# Fitting a two-helix minibinder to a secreted protein

The target is a secreted protein, or possibly one domain of it: MPSARHALLAAGLTTAATVATLGLAPGAAVAAPTSTPTISVDWFGTTEPHAHTATVRGRFACGAERGLAYIEVHLSQRARRTSVTGFGFGVIGACTEGRTAGTWTATIPADQGRFRPGPATTIARLVVEPNSLTETTERVRLRPRCARP

The starting minibinder has 63 residues: SEEEERIKAEMREELFEELRELVEEMDEILRRGEGNPDDEFHRALDEVDQRIPKVLLRMYALQ

The site spans target strands, carrying Tyr70, Glu72, Phe87 and Phe89, and loops, carrying Leu68, Val91, Gly93 and Glu129. The binder's first helix meets it through Phe16, Leu19 and Val23, and the second through Ile52, Leu56, Leu57 and Tyr60.

All structures and effects on binding here are computed rather than measured. Each variant is made from the best design so far, the incumbent, and compared with it.

## Side chains facing the strands and loops

What happens when binder Ile52 and Leu56 both change to Glu?

Prediction: Binding is weaker. In the incumbent, Ile52 rests on target Val91, and Leu56 on target Tyr70 and Phe89. The variant has no reliable pose, plausibly because this nonpolar surface cannot compensate for burying charges.

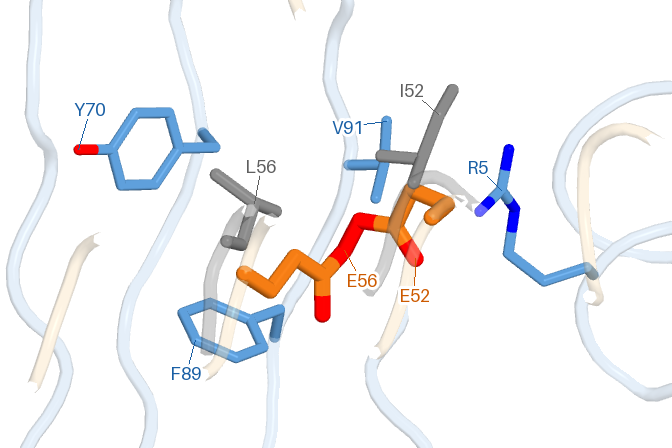
Ile52 and Leu56 to Glu, overlaid on the earlier pose, with old side chains gray, new ones orange, and target Arg5, Tyr70, Phe89 and Val91 blue. In every panel, a dashed line is a polar contact in that particular model; the description keeps to bonds found in a majority of the models.

How does Phe16 to Leu fare on the binder's first helix?

Prediction: Binding is much stronger, and this variant becomes the incumbent. Phe16 touches target Leu68 and Glu129, whereas leucine keeps only Glu129. The smaller side chain may let the helix settle more comfortably, though the contacts alone do not explain the gain.

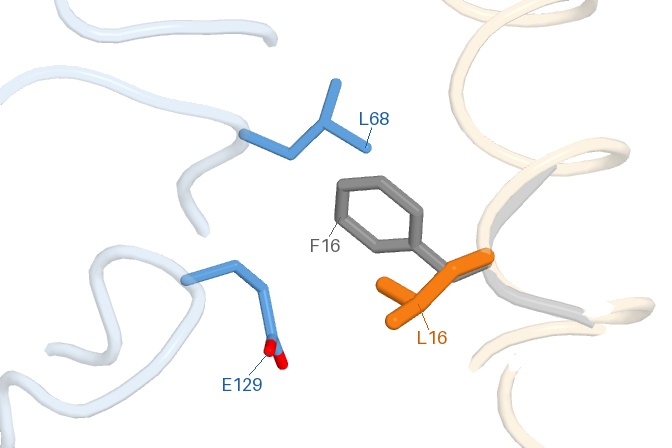
Phe16 to Leu beside target Leu68 and Glu129.

And Tyr60 to Leu, on the binder's second helix?

Prediction: Binding is much weaker. Tyrosine lies against target Glu72 and Phe87, while leucine meets Phe87 and Phe89. The binder shifts, and its Pro53 leaves target Val91. A ring with a polar tip may better suit this partly aromatic, partly charged patch.

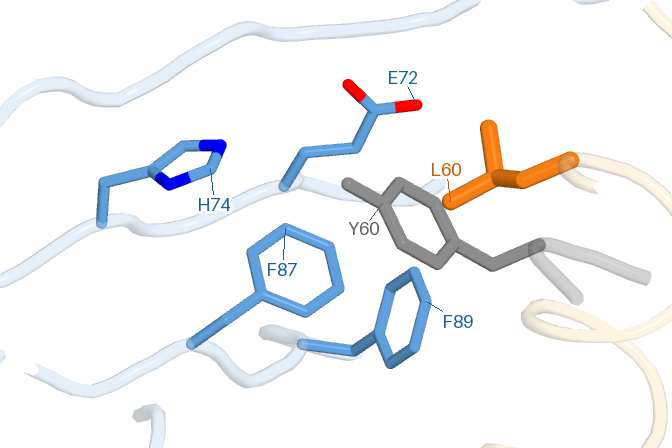
Tyr60 to Leu among target Glu72, His74, Phe87 and Phe89.

What about pairing binder Arg20 to Tyr with Ile52 to Glu?

Prediction: The pair gives far weaker binding. Arg20 and Ile52 lean on target Leu68 and Val91 respectively, but the variant cannot be placed with confidence. Charge beside the valine is a suspect again, although neither edit is tested alone.

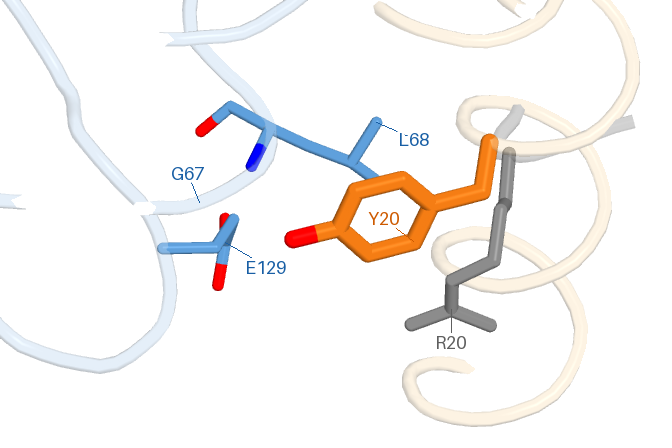
Arg20 to Tyr, overlaid on the earlier pose, with target Gly67, Leu68 and Glu129.

## Around the rim

What do binder Leu30 to Glu and Leu45 to Ser do together?

Prediction: Binding is about the same, so the incumbent stays. Neither leucine holds a steady target contact. Glu30 only grazes target Arg99 and Ser45 makes no lasting contact, which may be why polar replacements are tolerated.

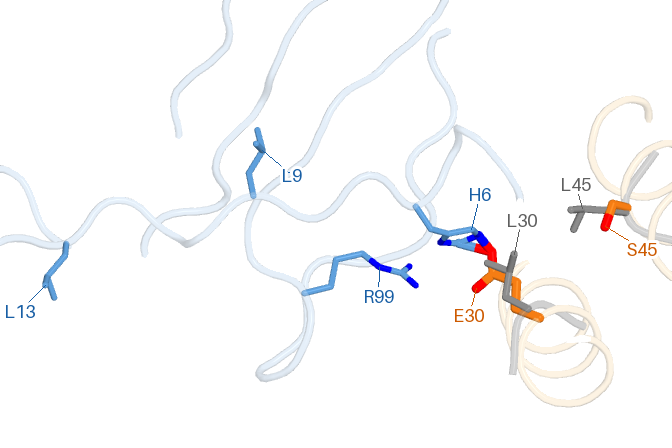
Leu30 to Glu and Leu45 to Ser, with target His6, Leu9, Leu13 and Arg99.

How does the binder respond to Arg20 to Trp plus Asp46 to Asn?

Prediction: Binding comes out weaker. Arginine touches target Leu68, and tryptophan adds target Gly67 and Ala94. Position 46 has no steady contact either way. Touching more of the target is no guarantee of improvement, and the contacts do not reveal which edit is responsible.

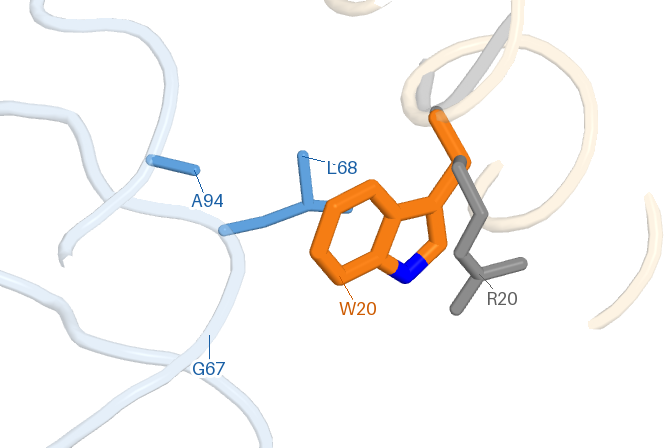
Arg20 to Trp with target Gly67, Leu68 and Ala94.

## Around target Phe89 and Val91

What follows from changing binder Leu56 to Ile?

Prediction: Binding is far weaker. Leucine fits against target Tyr70 and Phe89, but its isomer yields no dependable pose. Size and hydrophobicity hardly change, so shape is the likely cause: isoleucine branches closer to the backbone and may fit these rings poorly.

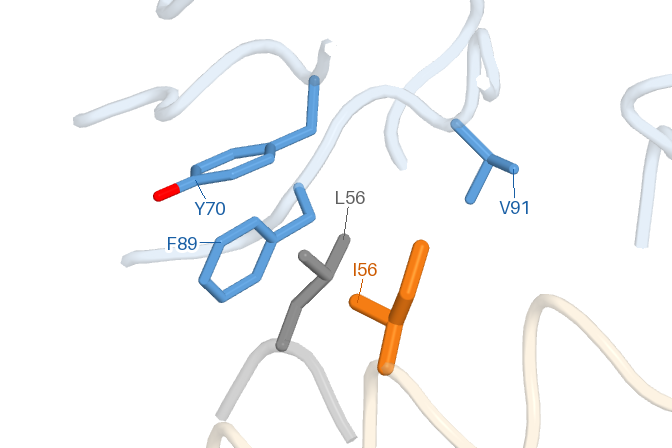
Leu56 to Ile with target Tyr70, Phe89 and Val91.

What if binder Glu4 and Met26 both change to Arg?

Prediction: Binding is stronger, and both edits carry forward. Met26 only brushes target Val91, Ile92 and Gly93, while Arg26 settles against Val91, perhaps using the nonpolar stem of its side chain. Position 4 has no steady contact before or after, but its charge reversal could also contribute.

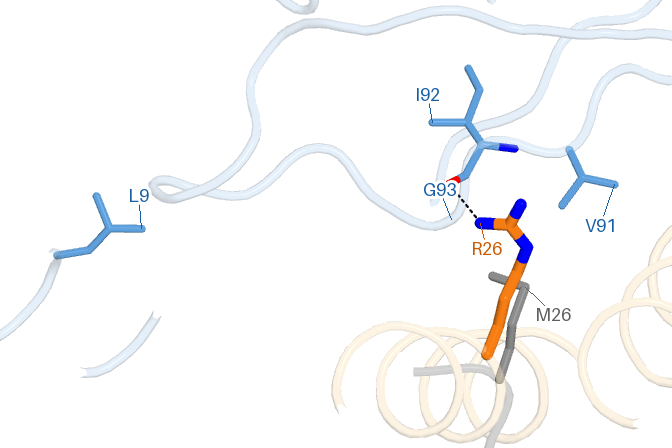
Met26 to Arg with target Leu9, Val91, Ile92 and Gly93.

How does Pro53 to Ile play out in the binder's second helix?

Prediction: Stronger binding makes this the new incumbent. Proline touches target Val91, and isoleucine reaches both Val91 and Phe89. Binder Asp49 also comes to rest on that valine. Fuller nonpolar packing probably helps, as may restoring the backbone hydrogen bond that proline cannot donate.

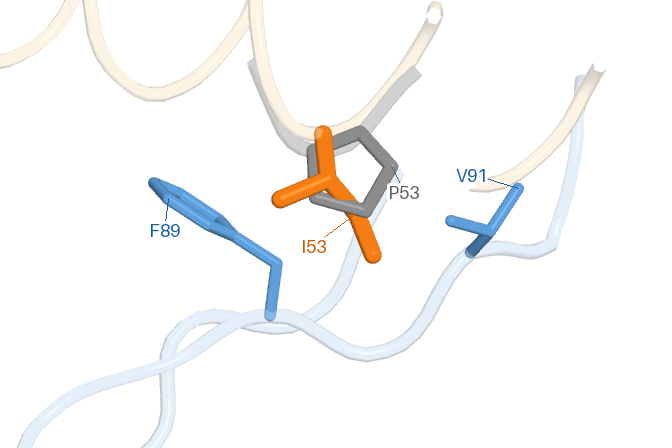
Pro53 to Ile beside target Phe89 and Val91.

## The edge at target Glu129

What is the effect of binder Met59 to Phe?

Prediction: Binding is weaker. Methionine skims target Tyr70 and Glu129, whereas phenylalanine presses on Glu129. Binder Tyr60 gains target Phe89, but binder Leu19 loses target Tyr70, suggesting that the rigid ring disturbs useful packing nearby.

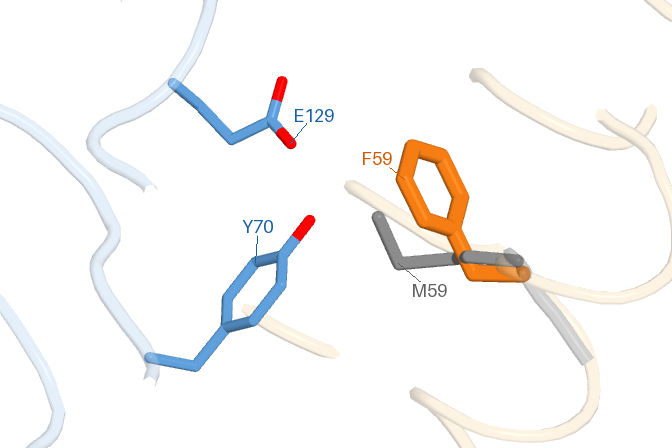
Met59 to Phe with target Tyr70 and Glu129.

Where does binder Leu16 to Pro lead?

Prediction: It leads to weaker binding. Proline gives up leucine's contact with target Glu129, and binder Arg12 loses its salt bridge to that residue. Binder Leu19 and Arg20 leave target Tyr70 and Leu68 respectively, although binder Tyr60 gains target Phe89. Proline probably distorts the first helix.

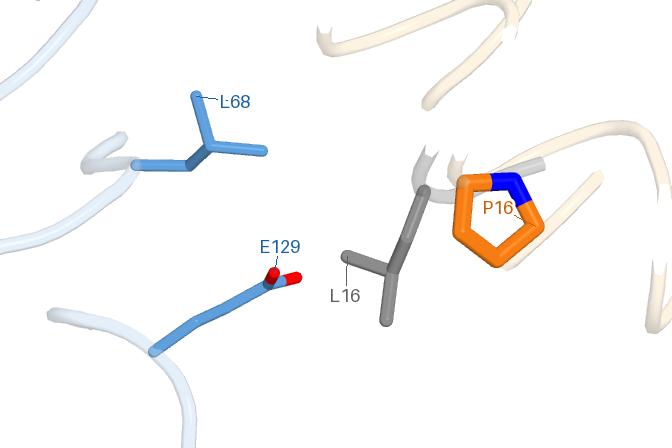
Leu16 to Pro with target Leu68 and Glu129.

## Across the middle of both helices

What does binder Arg26 to Val change?

Prediction: Binding becomes much weaker. Position 26 trades target Val91 for target Arg5. On the other helix, binder Asp49 loses target Val91 and binder Ile53 loses target Phe89. A long, flexible side chain, like arginine or the earlier methionine, may seat the helices better than a short, branched one.

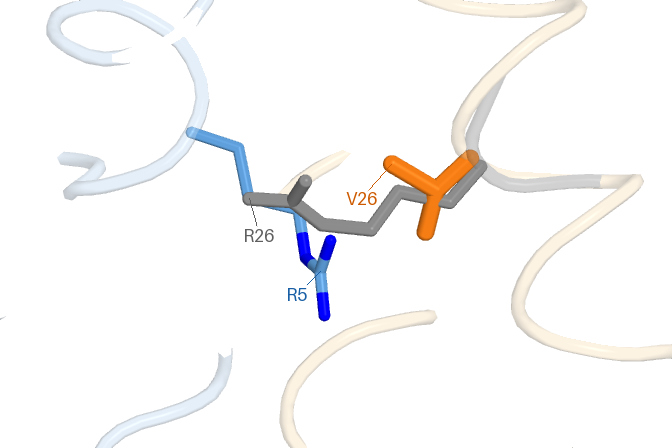
Arg26 to Val near target Arg5, with the old binder overlaid on the new pose.

How do binder Leu56 to Glu and Leu57 to Met fare together?

Prediction: Much weaker binding results. The binder moves, with position 56 leaving target Tyr70 and Phe89 for Val91. Met57 lacks leucine's hold on target Phe89, and binder Leu19 loses target Tyr70. A charge facing the aromatic patch is a likely problem, though methionine may share the blame.

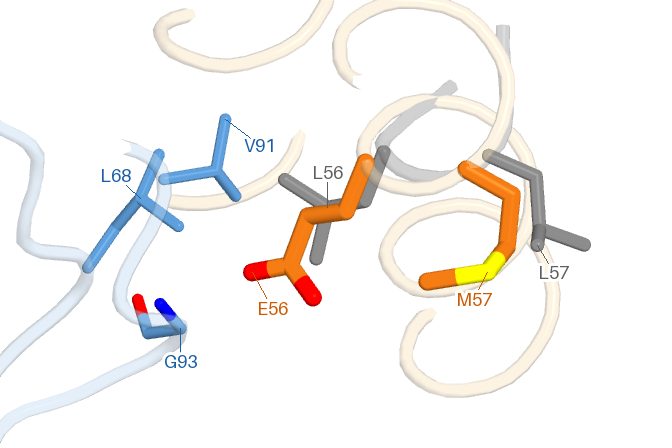
Leu56 to Glu and Leu57 to Met near target Leu68, Val91 and Gly93, with the old binder overlaid on the new pose.

What comes of binder Val23 to Ile?

Prediction: Binding is essentially unchanged, and valine stays. Both side chains sit against target Leu68 and Gly93, so there seems to be room for an extra carbon but little reward for it.

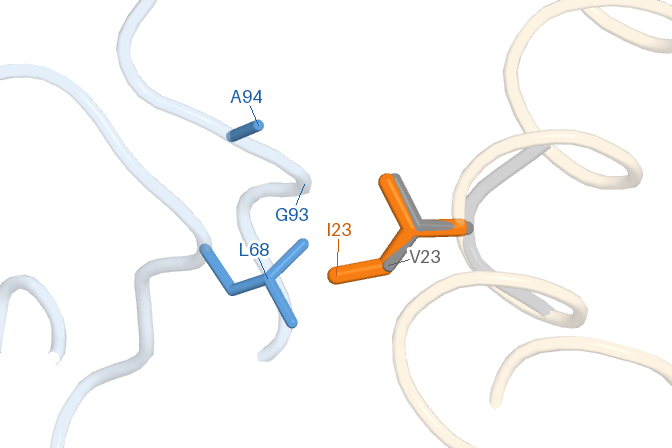
Val23 to Ile with target Leu68, Gly93 and Ala94.

What about binder Arg20 to Leu?

Prediction: Binding holds about level, and arginine is retained. Either residue lies against target Leu68, which suggests that this contact depends more on hydrocarbon packing than on charge.

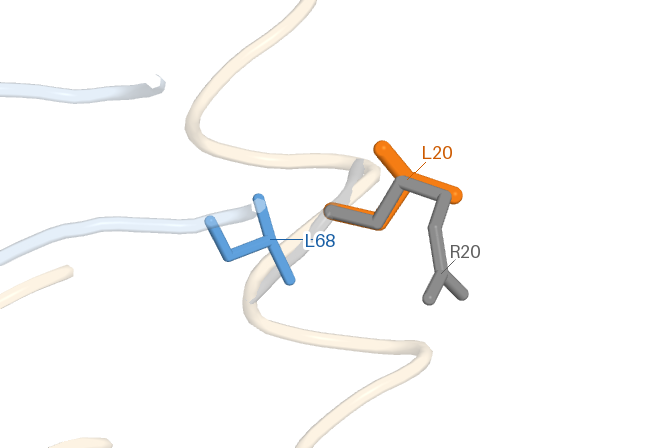
Arg20 to Leu beside target Leu68.

What happens with binder Asp49 to Asn?

Prediction: Binding is far weaker. Aspartate rests against target Val91, while the similarly sized, neutral asparagine leaves the binder without a convincing pose. The charge may matter, but a contact with valine does not explain why.

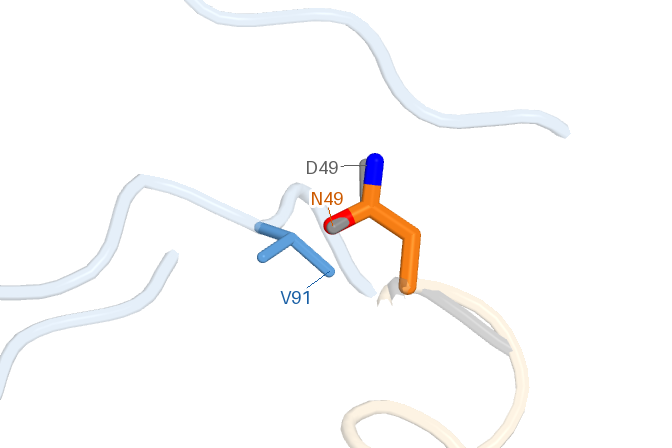
Asp49 to Asn, overlaid on the earlier pose, with target Val91.

## The whole interface

The best design combines Glu4 to Arg, Phe16 to Leu, Met26 to Arg and Pro53 to Ile. Its interface is confidently modelled, and its predicted binding is much stronger than that of the starting design.

Its sequence is: SEERERIKAEMREELLEELRELVEERDEILRRGEGNPDDEFHRALDEVDQRIIKVLLRMYALQ

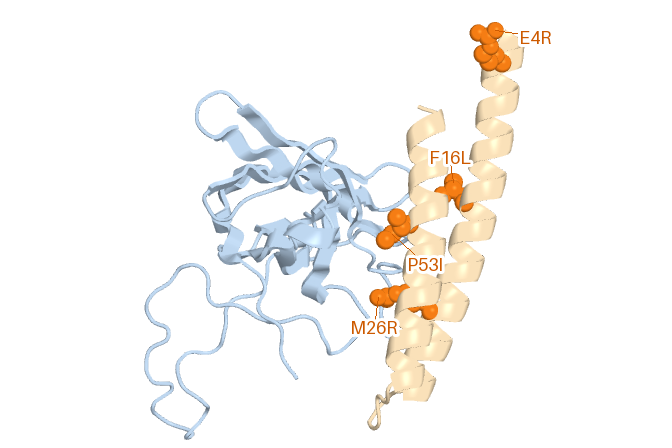
The final complex, with the target pale blue, the binder pale orange and side chains that differ from the start as orange spheres.

The predictions favor a closely fitted nonpolar face on the second helix. Binder Ile52, Ile53, Leu56 and Leu57 together cover target Tyr70, Phe89 and Val91, while binder Tyr60 meets target Glu72 and Phe87. Aspartate is preferred to asparagine at binder position 49.

On the first helix, they favor leucine at 16 and a long side chain at 26, where arginine does well alongside Arg4. Binder Leu19, Arg20 and Val23 gather around target Leu68, with leucine tolerated at 20 and isoleucine at 23. Modelled salt bridges flank this packing, from binder Arg12 to target Glu129 and from binder Asp27 to target Arg99.

The predictions argue against proline at 16 or 53, valine at 26, isoleucine at 56, phenylalanine at 59 and leucine at 60. Glutamate at 52 or 56 also looks worth avoiding, although that evidence comes only from paired edits.